Interface mutations in a nanobody against an anti-anti-sigma factor

The starting design was a 116-residue nanobody that sat against the loops and helices of an anti-anti-sigma factor from Intrasporangiaceae. All structures and binding effects described here were computed, and none was measured.

Target: MHDFSVGLSTDRGVAHVRLAGELDLAASDLFEPVVGQVLWLGVPRVWVELDRLWFCDVAGVRQLVDAYQRWREHGLAVGLRGARSPVRQVFTLTGHGHLLGVPSTDL

Starting nanobody: QVQLQESGGGLVQAGGSLRLSCVASGRIDDLYVMVWFRQAPGKERKFVAAILGGGTSYAESVKGRFTISRDNAKNTVHLQMNSLKPEDTAVYYCHSRKLDSGPRYWGKGTQVTVSS

The two are predicted to dock like this:
């Protein structure tokens, strides 16, 4: 847990969720409130910035997939970007590598 | 259960090179991420480099100068450190864990001191 941080900022109607460190099950207490805060902001788009994550385990991938789905269900355009090799490999191994590609829309 | 032992630290002049090794006492495979962290005096422990399977990642401050590699036959991970700077001075720790949840393993660290 101590090696994880999350920041939320907005710029011109876009939320930016910036993750750093290691995302695993222990991160839930910090990450879940931010998922809700993004919904409360009422913005049409969220970018999840992964370039400062050095690792993400299977539980971490599940947390990101769940957030992605929840935001999409509320009508947000969602993108995950900046993932580095260890994080990208875990997404691929768990069958979610497609979420790390080019966003389906450029809203 | 895994125990990690670092070696290869020492005193080196700026511009020099060192090669760190971390030997694991227990079976590790390509489902273990192997990581180097470092901690300078009075500072927080910081990520340096990671390897999982064939994929690698580096902190921006060391990219291009450090290379992480892994020898699964010897249960060893290496950190080749070139073009060392005084700001690279730190205790370097080897760290590991599996992709699934499970215990985290830390070595006791090896001191690297870079003099100008």
């Amino acid at each position: 847990m101590h090696d994880f941080s999350v920041g939320l900022s907005t710029d011109r109607g876009v939320a930016h969720v910036r993750l750093a460190g290691e995302l695993d099950l222990a991160a839930s207490d910090l990450f879940e409130p931010v998922v809700g805060q993004v919904l409360w902001l009422g913005v049409p788009r969220v970018w999840v910035e992964l370039d400062r994550l050095w690792f993400c385990d299977v539980a971490g991938v599940r947390q990101l997939v769940d957030a992605y789905q929840r935001w999409r269900e509320h009508g947000l355009a969602v993108g995950l970007r900046g993932a580095r090799s260890p994080v990208r490999q875990v997404f691929t191994l768990t069958g979610h590598g497609h979420l790390l590609g080019v966003p389906s829309t450029d809203l | 259960q895994v125990q990690l032992q670092e070696s290869g630290g020492g005193l080196v002049q700026a511009g020099g090179s060192l090669r760190l090794s971390c030997v694991a006492s227990g079976r590790i495979d390509d489902l273990y991420v192997m990581v180097w962290f470092r901690q300078a005096p009075g500072k927080e422990r910081k990520f340096v480099a990671a390897i999982l399977g064939g994929g690698t990642s580096y902190a921006e401050s060391v990219k291009g100068r450090f290379t992480i590699s892994r020898d699964n036959a010897k249960n060893t991970v290496h950190l080749q450190m070139n073009s060392l700077k005084p700001e690279d001075t730190a205790v370097y720790y080897c760290h590991s864990r599996k992709l699934d949840s499970g215990p985290r393993y830390w070595g006791k660290g090896t001191q690297v001191t870079v003099s100008s």

Numbering is sequential along each chain, and mutations always refer to the binder. Binder Val35 and framework residues Phe37 and Phe47 packed on target Trp54, while binder Val33, Arg97 and Leu99 met target Phe55. CDR2 lay against target Pro86 and Gln89, and CDR3 arginines paired with acidic target loops. Each step was built on, and compared with, the best design so far.

Step 1 was p.Leu52Gln + p.Gly55Lys in CDR2. Leu52 had packed on target Pro86 and Gln89, with a backbone hydrogen bond to the latter, and Gly55 had grazed target Ser85 and Gln89. Predicted affinity declined sharply. No reliable pose emerged, leaving lost packing and added bulk as possible causes.

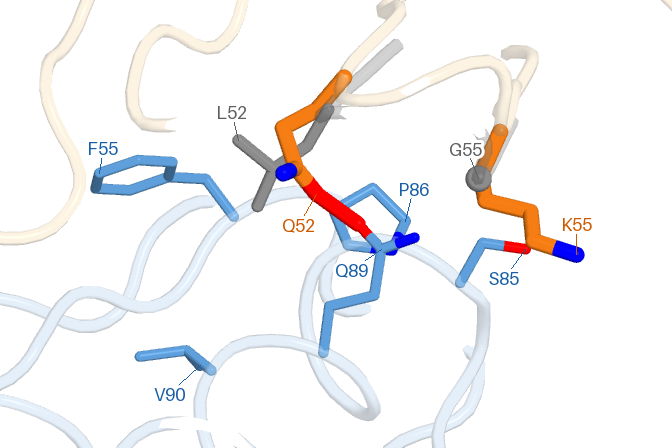
Binder p.Leu52Gln + p.Gly55Lys near target Pro86 and Gln89, with old side chains gray, new ones orange and target residues blue. The close-ups each come from a single predicted structure, whose polar contacts are dashed; the text goes by what most predictions agree on, which may be fewer bonds.

Step 2, p.Leu52Asn + p.Ser57Gly, changed the same leucine and a CDR2 serine that packed on target Pro86. In silico, the pair lowered affinity greatly. The complex could not be modelled confidently, and either mutation could have been responsible.

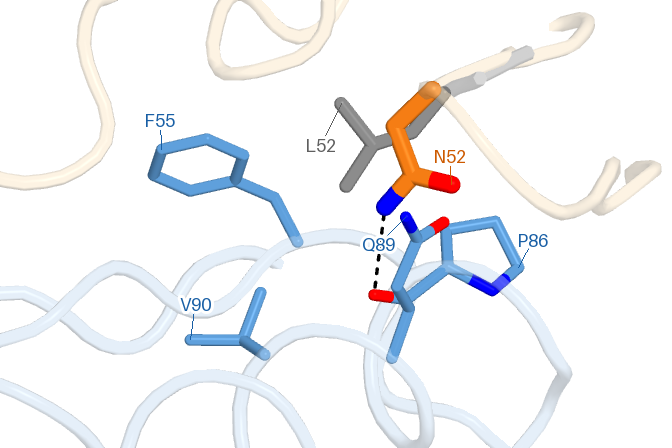
Binder p.Leu52Asn near target Pro86 and Gln89.

Step 3 was p.Val33Phe + p.Arg97Gly. Val33 in CDR1 and Arg97 in CDR3 had both packed on target Phe55, and Arg97 had formed salt bridges with target Glu22, Asp24 and Asp57. The variant was predicted to be a much weaker binder. Its pose was uncertain, but glycine could supply neither the arginine's charge nor its packing.

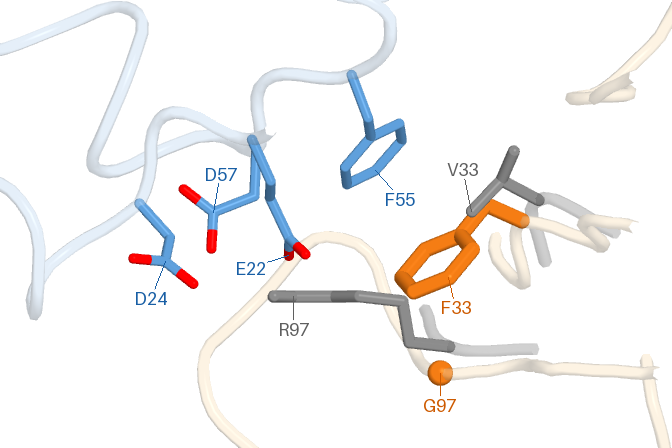
Binder p.Val33Phe + p.Arg97Gly near target Glu22, Asp24, Phe55 and Asp57.

Step 4, p.Arg97Asn + p.Ser101Ala, replaced that arginine and a CDR3 serine that brushed target Asp57. The pair was expected to weaken the complex severely. Again no dependable pose was found. The shared loss in steps 3 and 4 suggested that the acidic patch needed a long, positive side chain.

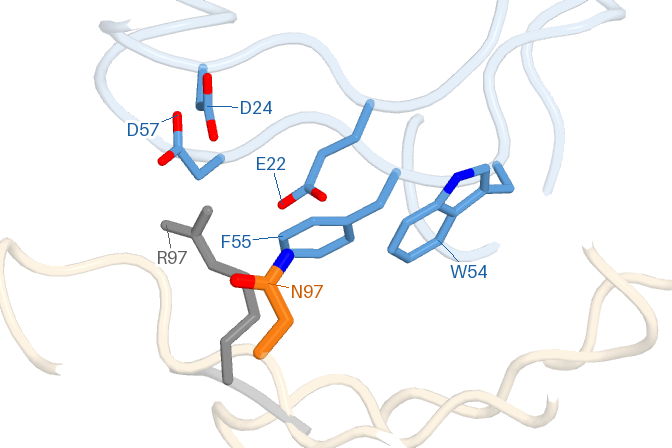
Binder p.Arg97Asn, laid onto the earlier design's pose, near target Glu22, Asp24 and Asp57.

Step 5, p.Tyr58Met + p.Ser101Lys, changed the same serine and a CDR2 tyrosine whose backbone hydrogen-bonded to target Arg84. Modelling left the binder about as able to bind as before, and the starting design was retained. Neither new residue made a lasting target contact, so both positions seemed peripheral.

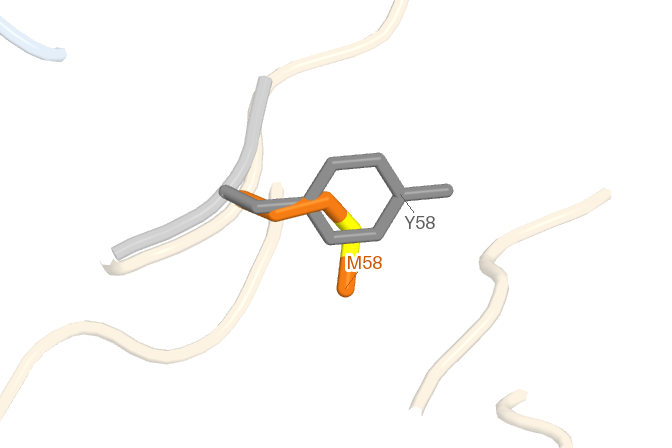
Binder p.Tyr58Met, with no target residue close enough to be drawn.

Step 6 was p.Gly54Val + p.Asp100Pro. Gly54 in CDR2 had lightly touched target Gln89, and Asp100 in CDR3 target Val58. Computed affinity fell steeply. No pose was trustworthy, although both mutations restrict the backbone and may have distorted their loops.

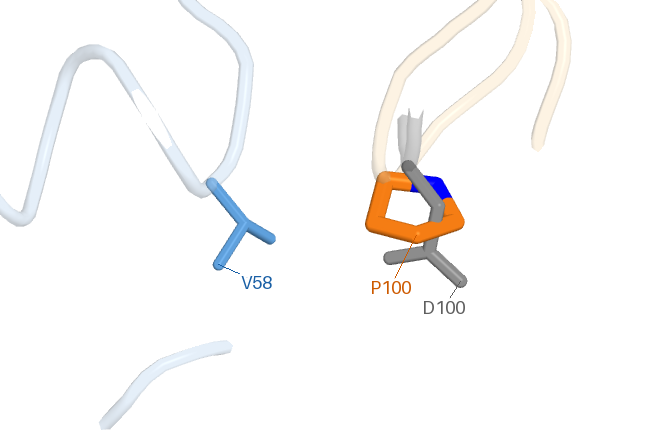
Binder p.Asp100Pro near target Val58.

Step 7, p.Gly55Tyr + p.Ser57Met, enlarged the CDR2 glycine near target Ser85 and Gln89 and the serine on target Pro86. In silico, this lowered affinity. The binder could not be placed with confidence, perhaps because the loop had little spare room.

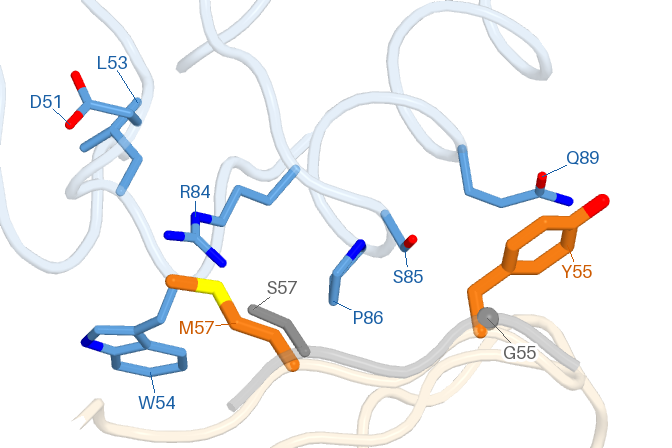
Binder p.Gly55Tyr + p.Ser57Met near target Arg84, Ser85, Pro86 and Gln89.

Step 8 was p.Val33Phe + p.Leu99Met. Both original residues had packed on target Phe55, and Leu99 had made a main-chain hydrogen bond with target Val58. The variant was predicted to be a much stronger binder and became the best design so far. Phe33 reached target Phe55, Pro86 and Val90, while Met99 kept the hydrogen bond and packed on target Val90 and Leu93. Fuller coverage of this hydrophobic helix face probably outweighed the lost packing of Leu52 on target Gln89 and Arg97 on target Asp57. Neither mutation could be credited alone, but the result pointed to p.Arg97Gly as the problem in step 3.

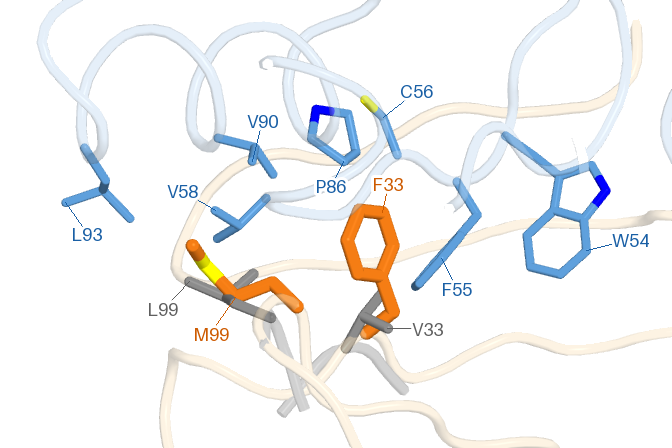
Binder p.Val33Phe + p.Leu99Met near target Phe55, Val58, Pro86, Val90 and Leu93.

Step 9 was p.Ser57Ile + p.Lys98Gln. Ser57 by then packed on target Arg84 and Pro86, and Lys98 in CDR3 skimmed target Phe55. A far weaker complex was expected. Ile57 additionally reached target Trp54 and Gln98 made only glancing contacts, while binder His95 left target Trp54 and Tyr58 lost its bond to target Arg84. The branched isoleucine may have shifted the fit, though the lost lysine charge could also have mattered.

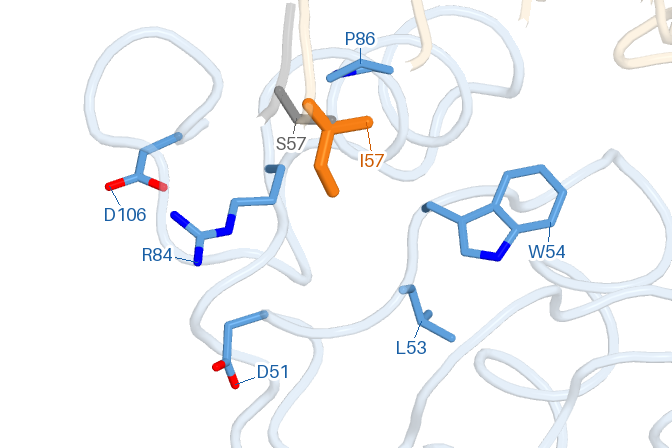
Binder p.Ser57Ile near target Trp54, Arg84 and Pro86.

Step 10, p.Val35Ile + p.Asp100Gly, altered the CDR1 valine on target Trp54 and the aspartate near target Val58. The pair was thought to leave the binder much less able to bind. Both positions kept their contacts, but His95 again lost target Trp54. Crowding or a looser CDR3 was plausible, though the contacts hardly explained so large a drop.

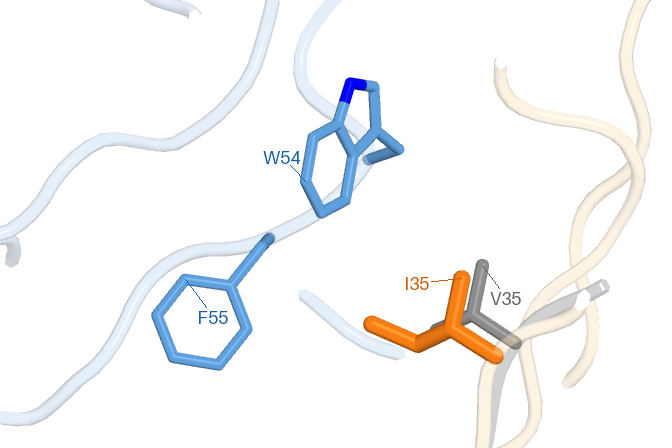
Binder p.Val35Ile near target Trp54 and Phe55.

Step 11 was p.Leu52Tyr + p.Arg104His. Leu52 had contacted target Pro86 and Gln89, and Arg104 in CDR3 had formed salt bridges with target Glu22 and Asp24. Predicted affinity declined heavily. With no credible pose, the cause could have been the bulky tyrosine or the shorter, mostly neutral histidine.

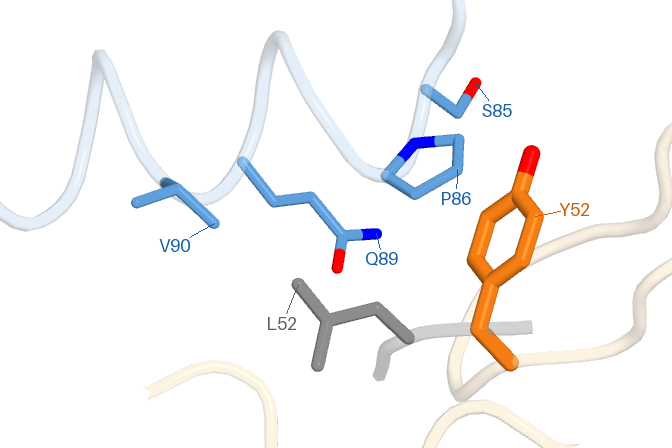
Binder p.Leu52Tyr near target Pro86 and Gln89.

Step 12, p.Ala50Ile, changed a CDR2 alanine in faint contact with target Trp54 and Pro86. In silico, it lowered affinity substantially. Ile50 merely grazed target Phe55, while Val35 lost target Trp54 and Ser57 lost target Arg84 and Pro86. The larger side chain apparently wedged the surfaces apart.

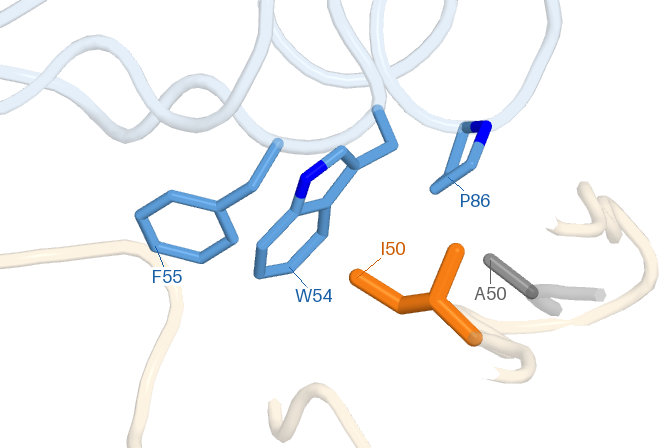
Binder p.Ala50Ile near target Trp54, Phe55 and Pro86.

Step 13, p.His95Trp, replaced the CDR3 histidine that packed on target Trp54. The variant was predicted to be a stronger binder and was carried forward. Trp95 packed on target Glu22, Trp54 and Phe55, and Phe33 gained target Cys56. The broader ring probably filled space beside the target's aromatic pair.

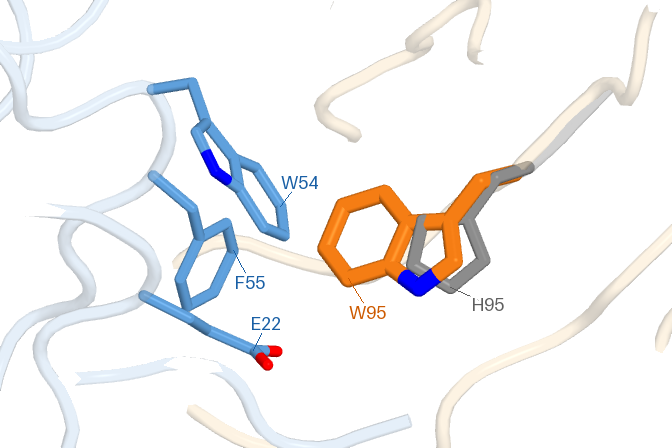
Binder p.His95Trp near target Glu22, Trp54 and Phe55.

Step 14 was p.Leu52Asn + p.Thr56Ala in CDR2. Leu52 had packed on target Pro86 and bonded through its backbone to target Gln89, and Thr56 had brushed target Ser85 and Pro86. The pair was expected to strengthen the complex, and both were kept. Asn52 hydrogen-bonded to the backbone of target Pro86 and packed on target Pro86 and Gln89. Ala56 remained marginal, and Phe33 gained target Trp54 and Val87. The loop may have seated more closely. Asn52 had also appeared in step 2, so its partner mutation or the surrounding interface apparently mattered.

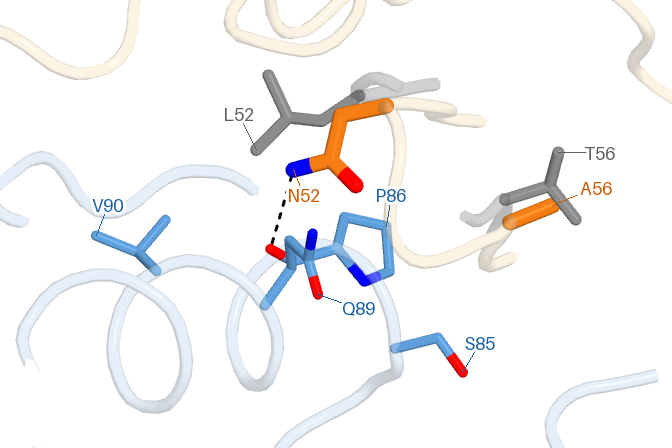
Binder p.Leu52Asn + p.Thr56Ala near target Ser85, Pro86 and Gln89.

Step 15, p.Asn52Asp + p.Gly53Ala, changed that hydrogen-bonding asparagine and a neighbouring glycine close to target Gln89. Modelling left the binder far less able to bind. The pose was unresolved, but aspartate cannot donate a side-chain hydrogen bond to a backbone carbonyl, and alanine may have strained the turn.

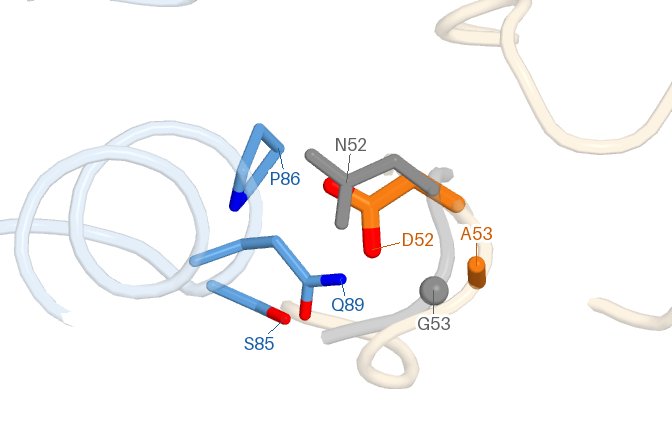
Binder p.Asn52Asp + p.Gly53Ala near target Ser85, Pro86 and Gln89.

Step 16 was p.Phe33Met + p.Gly54Arg. Phe33 had spanned target Trp54, Phe55, Cys56, Pro86, Val87 and Val90, while Gly54 had skirted target Ser85 and Gln89. Computed affinity dropped markedly. No firm pose resulted. Methionine may have filled the pocket poorly, or arginine may have disrupted CDR2.

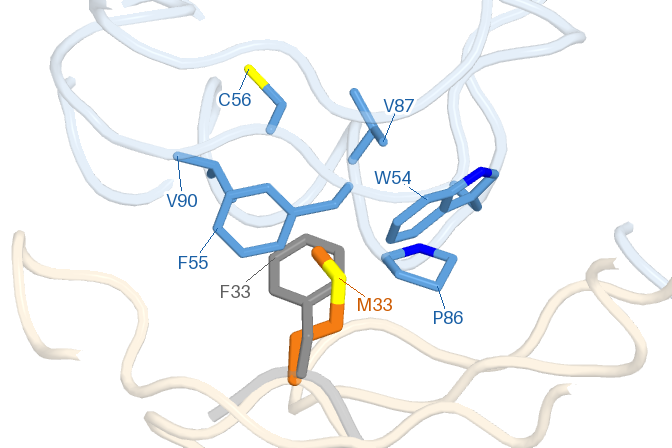
Binder p.Phe33Met, laid onto the earlier design's pose, near target Trp54, Phe55, Pro86 and Val90.

Step 17, p.Phe33Arg + p.Gly53Met, replaced the same phenylalanine and the glycine beside target Gln89. In silico, the pair reduced affinity drastically. Placement was again unreliable. A charge in the hydrophobic pocket was a likely cost, as was the loss of a loop glycine.

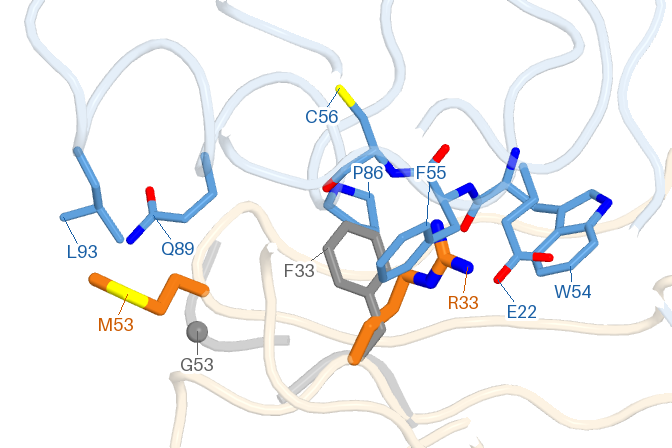
Binder p.Phe33Arg + p.Gly53Met near target Trp54, Phe55, Pro86 and Gln89.

Step 18 was p.Trp95Met + p.Lys98Leu. Trp95 had packed on target Glu22, Trp54 and Phe55, and Lys98 had lightly touched target Phe55. The variant was predicted to be a much weaker binder. Met95 only brushed target Glu22, Leu98 stayed marginal, and Phe33 lost target Cys56. This reversed the contact gains of step 13, implicating the missing ring without clearing Leu98.

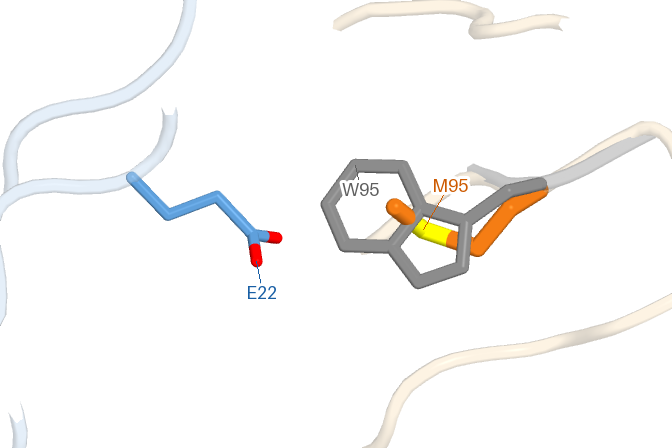
Binder p.Trp95Met near target Glu22, with the old binder laid onto the new pose.

The best design overall came from step 14 and carried p.Val33Phe + p.Leu52Asn + p.Thr56Ala + p.His95Trp + p.Leu99Met. It was predicted to bind far better than the starting design, with a confidently modelled interface.

Final nanobody: QVQLQESGGGLVQAGGSLRLSCVASGRIDDLYFMVWFRQAPGKERKFVAAINGGGASYAESVKGRFTISRDNAKNTVHLQMNSLKPEDTAVYYCWSRKMDSGPRYWGKGTQVTVSS

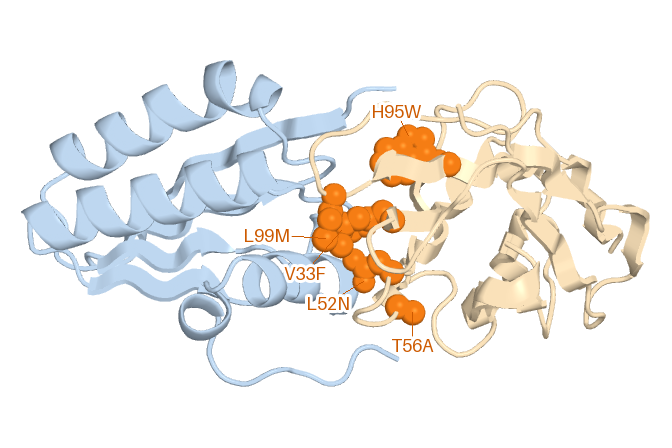
The final complex, with the target pale blue, the binder pale orange and side chains that differ from the start as orange spheres.

The predictions favored aromatic packing around target Trp54 and Phe55, supplied by binder Phe33, Phe37, Phe47 and Trp95. They also favored hydrophobic reach from Phe33 to target Val90 and from Met99 to target Val90 and Leu93, with the main-chain bond to target Val58 preserved. Target Glu22 and Asp24 were best served by arginines at binder positions 97 and 104, and target Pro86 by the neutral hydrogen-bond donor Asn52 and a compact Ser57.

The clearest change to avoid was added bulk at binder position 50. Paired mutations also argued, less conclusively, against enlarging Val35 or Ser57, replacing the CDR2 glycines at 53 to 55, changing Lys98 or Asp100, or giving up the aromatic rings and arginines that carried the modelled interface.